Changing a nanobody against ACP-II

The target is ACP-II from Arachnia propionica: MSISDLEATLIDVIAEILPDVDLASIHPESTLVELGANSVDRMEIISELLEVCGARVPMVEFVGASTVREIARRAGAKSPAMV

The starting nanobody, numbered sequentially: QVQLVESGGGLVQPGGSLRLSCAASGSDFERIAMGWYRQAPGKQRELVAHIGVAGLANYADSVKGRFTISRDNAKNTVYLQMNSLKPEDTAVYYCNEGPTYRELARGLGGGGYGSWGQGTQVTVSS

Structure prediction before any mutation:
């Protein structure tokens, strides 16, 4: 998947887990905290993204990743090349 | 009550094009993944195109490269641009809620959770 495809997928996952989020407010530079995610929401969002993408990226790789762009980039870092 | 109204079908020659429209009413449309389905006589209804809330599209192999799904959230409308039509594309086309990305990834048949509309007939014949 391209990085833009991963960002689009992540937006869909965010919308599913945060049912009240304003979809128009989600940009690649948006942070999950700004979108209203707590620490449980963050874990659920990343976990689901990894499942949807078939990625085998350890959760520790997302430490410090705050934005939609950063989370998507880390989810894709080994996904298309490793398989 | 959510209603879905398909339009834009017709009779075309092989190689022709059609653009289908799906108008949704009374729904939280922008938060719902949408799908186009088709059903030929004697066959099961099948998902041919899918579009998520962020606009990412997915297609059945049989239509990939020929069909384009799009959405306009301001109009609560989903479109299916069908190019290079073949006789095998002859079917009634329906829109409905599509599967979630999780359902797509797991290979589960999903979507179609609402009531089906009457559909729009597409006939591709010489």
């Amino acid at each position: 998947m391209s990085i833009s495809d991963l960002e689009a997928t992540l937006i869909d996952v965010i919308a599913e887990i945060l049912p009240d989020v304003d979809l128009a407010s989600i940009h690649p530079e948006s942070t999950l905290v700004e979108l209203g995610a707590n620490s449980v929401d963050r874990m659920e969002i990343i976990s689901e993204l990894l499942e949807v993408c078939g990625a085998r990226v350890p959760m520790v790789e997302f430490v410090g990743a705050s934005t939609v762009r950063e989370i998507a980039r880390r989810a894709g870092a080994k996904s298309p090349a490793m398989v | 009550q959510v209603q879905l109204v398909e339009s834009g079908g017709g009779l075309v020659q092989p190689g022709g094009s059609l653009r289908l429209s799906c108008a949704a009413s009374g729904s939280d449309f922008e938060r719902i993944a949408m799908g186009w389905y088709r059903q030929a006589p004697g066959k099961q209804r099948e998902l041919v195109a899918h579009i998520g809330v962020a606009g990412l599209a997915n297609y059945a192999d049989s239509v990939k490269g020929r069909f384009t799904i799009s959405r306009d959230n301001a109009k609560n409308t989903v479109y299916l641009q069908m190019n290079s039509l073949k006789p095998e594309d002859t079917a009634v086309y329906y829109c409905n809620e599509g599967p979630t990305y999780r359902e797509l990834a797991r290979g589960l048949g999903g979507g179609g959770y609402g009531s089906w509309g009457q559909g729009t007939q597409v006939t591709v014949s010489s």

All structures and binding outcomes here are computed predictions, and none is a laboratory measurement.

1. Change the binder's A to L at position 33, in CDR1, and A to Y at position 105, in CDR3. A33 has no lasting target contact, while A105 rests against target V52. The prediction is a worse binder than the start. L33 stays clear of the target and Y105 still meets only V52, so the contacts do not explain the loss.

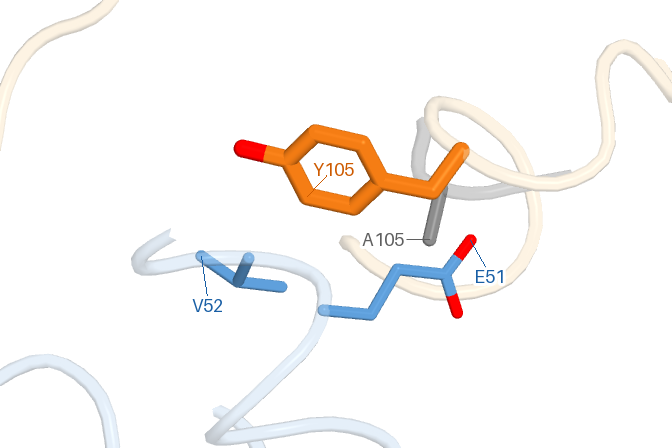
A to Y at position 105 beside target E51 and V52, with the old binder overlaid on the new pose, the old side chain gray, the new one orange and target residues blue. These views use one predicted model apiece and draw its polar contacts as dashes; the text counts only contacts that most of the models share.

2. Change L to M at position 56, in CDR2, and R to G at position 106, in CDR3. L56 lies against target D5, and R106 forms a salt bridge with target E51. The variant is predicted to bind less strongly than the start, and its placement is uncertain. Glycine cannot pair with E51 and may also loosen the loop.

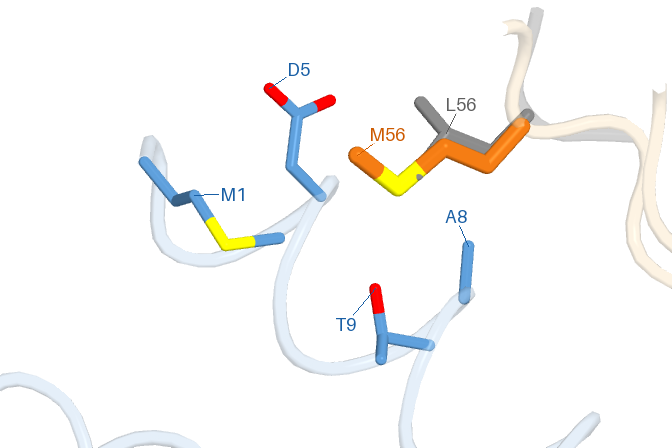
L to M at position 56, near target D5, A8 and T9.

3. Change R to I at position 31, in CDR1, and A to V at position 54, in CDR2. R31 hydrogen-bonds to the target backbone at P19 and V21 and touches L23. A54 nestles against target A8 and I11, and its backbone hydrogen-bonds to D12. This variant looks like a far worse binder in prediction, with no reliable docking. Isoleucine lacks arginine's side-chain hydrogen-bond donors, and valine may crowd the target helix.

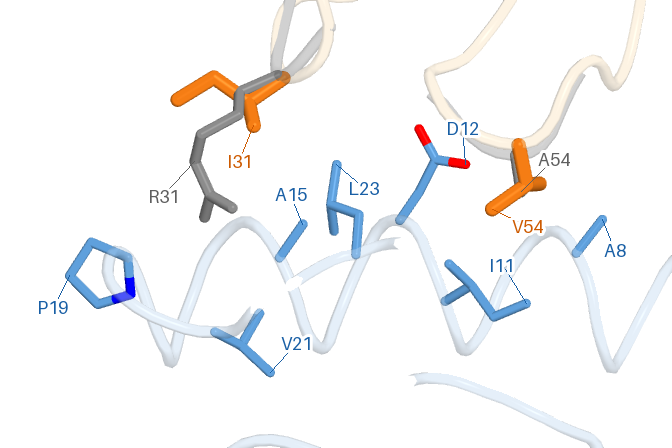
R to I at position 31 and A to V at position 54, overlaid on the earlier pose near target A8, I11, P19 and V21.

4. Change R to F at position 31 and R to L at position 102, in CDR3. R31 holds the target's loop backbone, while R102 lies along target E48 in a salt bridge. The bottom line is much poorer predicted binding, without a dependable pose. Removing both positive charges probably suits this acidic surface badly.

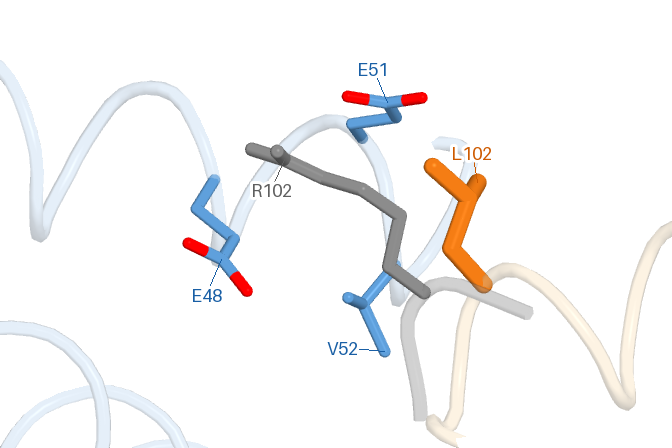
R to L at position 102, overlaid on the earlier pose near target E48, E51 and V52.

5. Change V to I at position 53, in CDR2, and R to N at position 106. V53 touches target D12 and L23 and hydrogen-bonds to D12 through its backbone; R106 pairs with target E51. With these in the sequence, predicted affinity is about unchanged. I53 keeps the D12 contacts but loses L23, and N106 hydrogen-bonds to E51, suggesting that a neutral polar partner can serve there. The starting design stays in place.

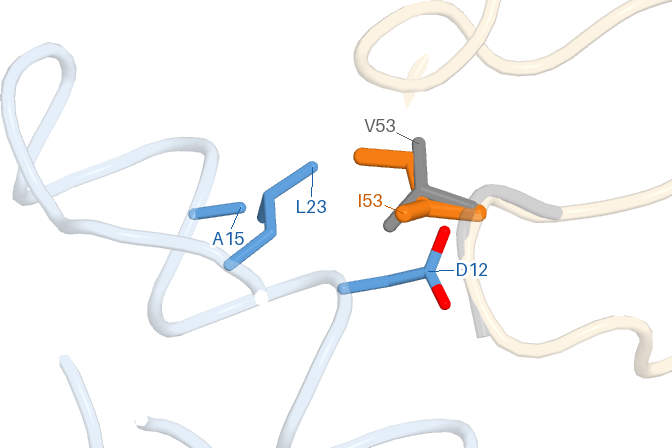
V to I at position 53, near target D12, A15 and L23.

6. Change G to Y at position 52, in CDR2, and A to N at position 105. The binder's G52 grazes target D12, and A105 touches target V52. The predicted consequence is greatly weakened binding, with no settled placement. There may be no room for a ring where glycine sits, and asparagine is a polar neighbor for valine.

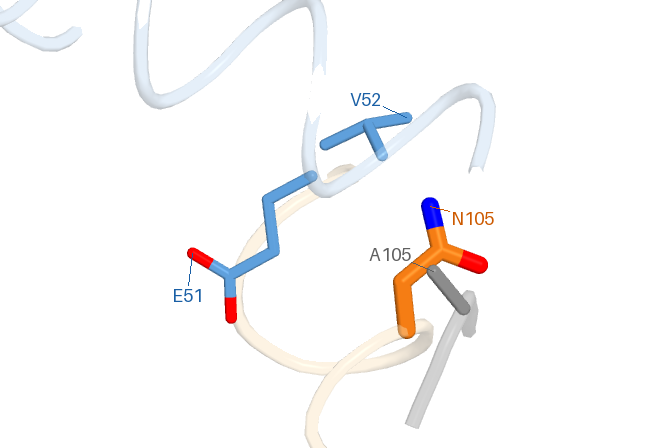
A to N at position 105, near target E51 and V52.

7. Change R to M at position 31 and G to K at position 52. R31 bonds to the target backbone at P19 and V21, and G52 just reaches target D12. The prediction is a far worse binder, with an unresolved pose. Methionine is long but cannot replace those hydrogen bonds, and lysine may be too bulky despite its complementary charge.

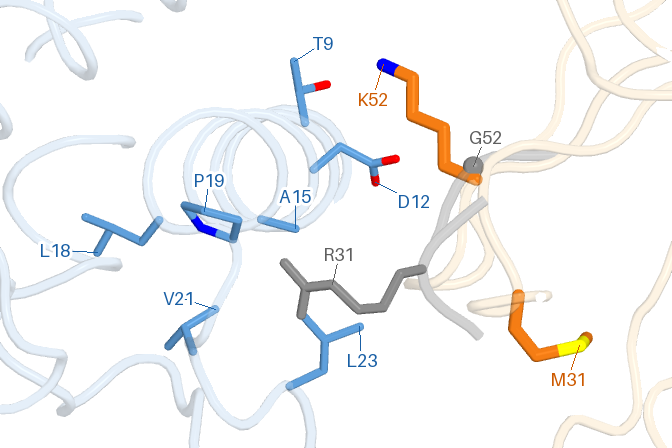
R to M at position 31 and G to K at position 52, overlaid on the earlier pose near target D12, P19 and V21.

8. Change Y to R at position 101 and G to E at position 110, both in CDR3. Y101 lies against target D12 and V52, while G110 makes no regular contact. The variant is predicted to bind more strongly than the start. R101 keeps both contacts and adds a salt bridge to D12 and a backbone hydrogen bond to target E16; E110 stays off the target. Charge pairing is a plausible reason, although neither change is tested alone. Both carry forward into the best design so far.

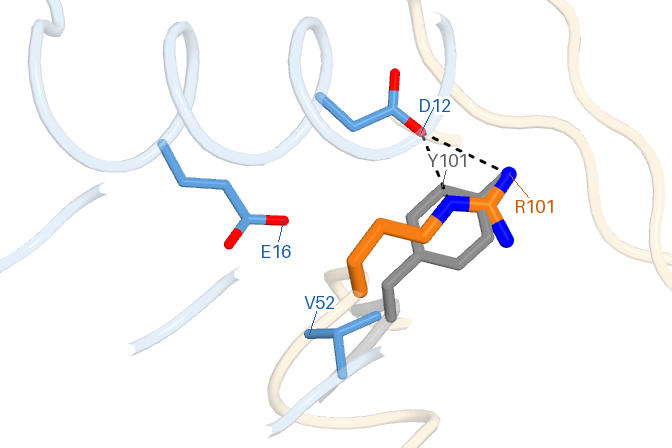
Y to R at position 101, near target D12, E16 and V52.

9. On this background, change A to L at position 33 and A to Y at position 105. A33 is out of steady contact, and A105 touches target V52. The variant looks like a better predicted binder than the best design so far. L33 brushes target D12, Y105 covers both E51 and V52, and binder V53 gains target I11, although the backbone hydrogen bonds from A54 to D12 and R101 to E16 disappear. Broader packing may outweigh those losses. The same pair fared worse in trial 1, so its value appears to depend on the surrounding sequence. Both changes are kept.

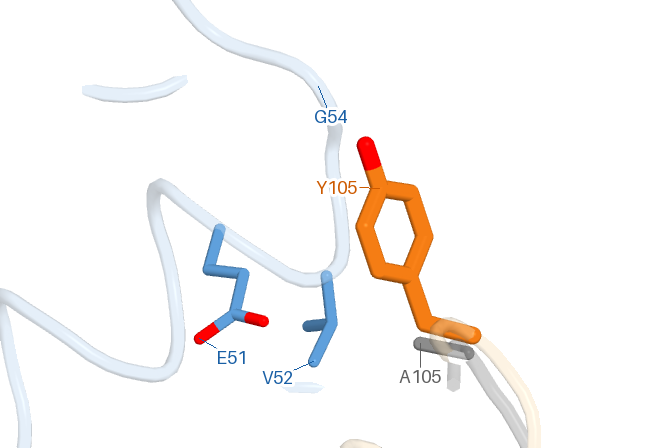
A to Y at position 105, near target E51, V52 and G54.

10. Change A to K at position 54 and R to L at position 101. A54 fits against target A8 and I11; R101 touches target V52 and pairs with D12. The bottom line is far poorer predicted binding than for the best design so far, and the docking is uncertain. Lysine probably fits the small nonpolar patch badly, while leucine gives up the salt bridge.

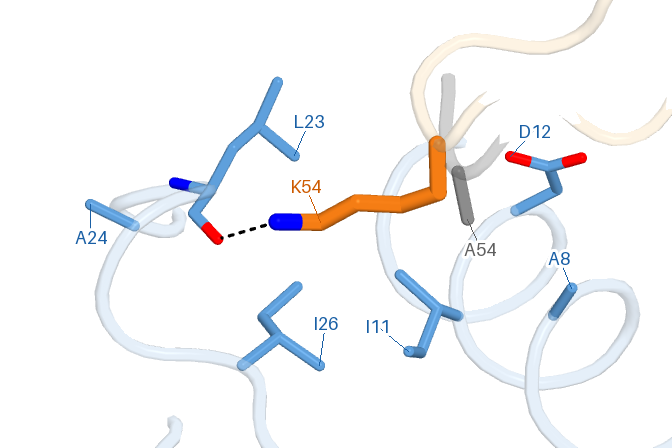
A to K at position 54, near target A8, I11 and D12.

11. Change L to P at position 33 and L to H at position 56. L33 skims target D12, and L56 leans on target D5. Once these are in, expected affinity is much lower, with no trustworthy pose. Proline may distort the backbone, but such modest contacts do not explain the size of the drop.

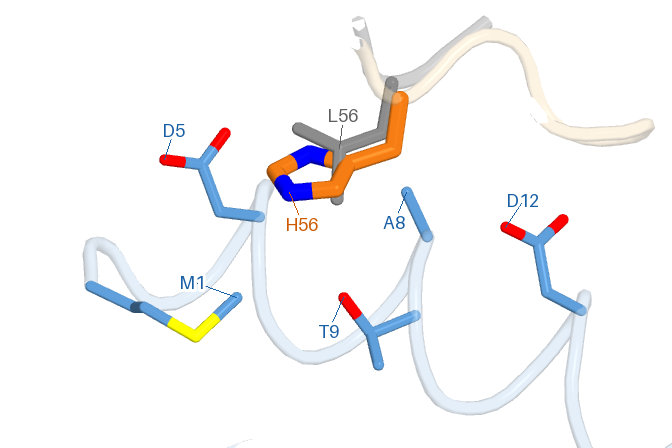
L to H at position 56, near target D5, A8 and T9.

12. Change R to V at position 31 and Y to M at position 105. R31 now hydrogen-bonds to the target backbone at A15, L18, P19 and V21, and touches P19 and L23. Y105 spans target E51 and V52. The computed consequence is greatly weakened binding, with no clear placement. Valine's inability to supply that hydrogen-bond network is a likely contributor.

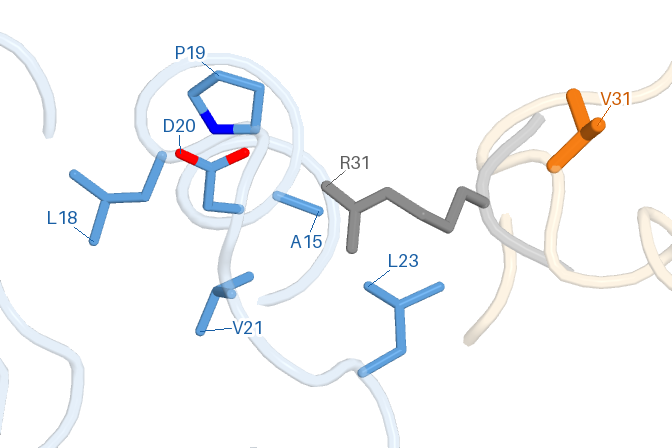
R to V at position 31, near target A15, L18, P19 and V21.

13. Change R to K at position 102 and Y to Q at position 105. R102 touches target E48 and now pairs with E51, while Y105 covers E51 and V52. The prediction is a worse binder. K102 touches both glutamates without a salt bridge, Q105 meets only V52, and binder L56 picks up target A8. Positive charge alone may not replace arginine's geometry, though the lost ring could matter too.

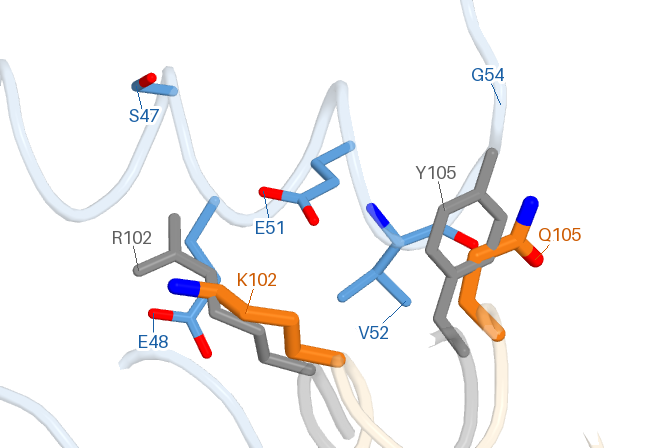
R to K at position 102 and Y to Q at position 105, near target E48, E51 and V52.

14. Change Y to A at position 105 and R to L at position 106. Y105 lies over target E51 and V52, and R106 pairs with E51. The variant is predicted to bind less strongly than the best design so far. A105 retains only V52, and L106 hardly reaches E51. Binder L56 gains target A8, while V53 loses I11. The weaker hold on E51 probably contributes.

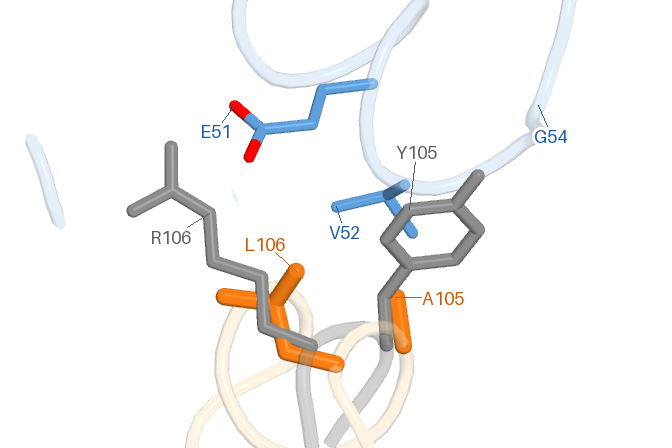
Y to A at position 105 and R to L at position 106, near target E51 and V52.

15. Change R to Y at position 31 and Y to F at position 105. R31 grips the target backbone between A15 and V21, and Y105 rests on target E51 and V52. In prediction this looks like a far worse binder, and its pose is unreliable. Phenylalanine preserves the ring, so suspicion falls mainly on position 31, where a hydroxyl is unlikely to match arginine's several donors.

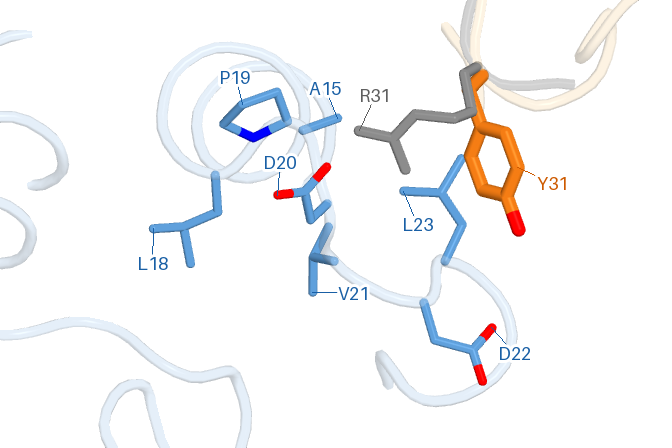
R to Y at position 31, overlaid on the earlier pose near target A15, L18, P19 and V21.

16. Change G to N at position 52 and A to Y at position 54. G52 lightly touches target D12, and A54 sits against target A8 and I11. The bottom line is much poorer predicted binding, without a credible docking. Larger side chains probably keep CDR2 from approaching the helix.

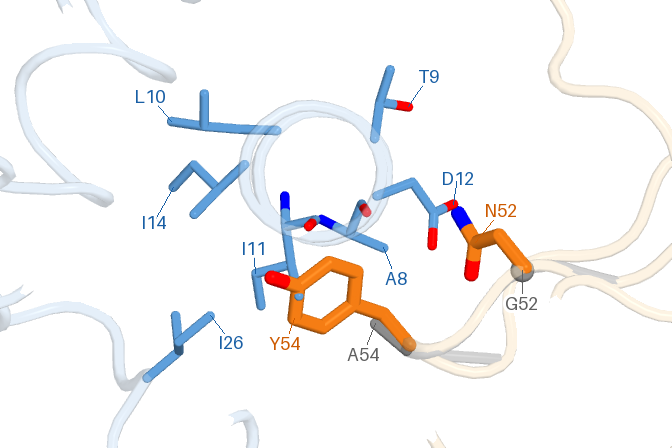
G to N at position 52 and A to Y at position 54, overlaid on the earlier pose near target A8, I11 and D12.

The best design overall comes from trial 9 and carries L33, R101, Y105 and E110. It has a confidently modelled interface and is predicted to bind far better than the start.

Its sequence: QVQLVESGGGLVQPGGSLRLSCAASGSDFERILMGWYRQAPGKQRELVAHIGVAGLANYADSVKGRFTISRDNAKNTVYLQMNSLKPEDTAVYYCNEGPTRRELYRGLGEGGYGSWGQGTQVTVSS

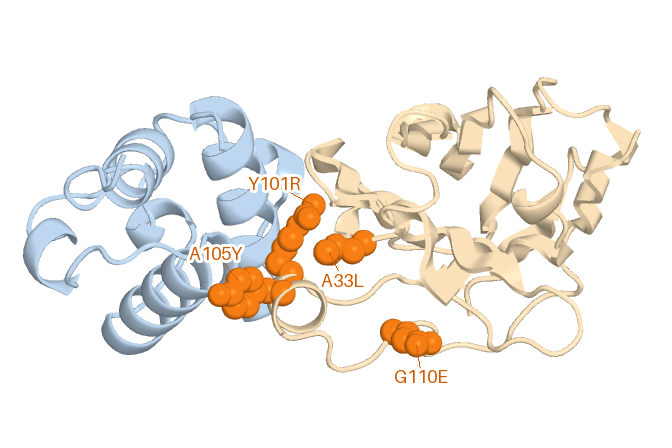
The final complex, with the target pale blue, the binder pale orange and side chains that differ from the start as orange spheres.

For this target, the predictions favor a binder with arginine at 31 to hydrogen-bond to the target's loop backbone, at 101 to pair with target D12, and at 102 to reach target E48 and E51. Position 106 appears to need a polar partner for E51. Tyrosine at 105 covers target E51 and V52, but is favored only together with L33 in the design carrying R101 and E110. Binder T100 adds contact with target E16.

In CDR2, the predictions favor a close fit: glycine at 52, alanine at 54 against target A8 and I11, a branched nonpolar residue at 53 by D12, and leucine at 56 by D5. They argue against enlarging 52 or 54, replacing R31, or putting nonpolar side chains where arginines meet target acids. Because every trial pairs changes, these preferences for individual positions remain inferences.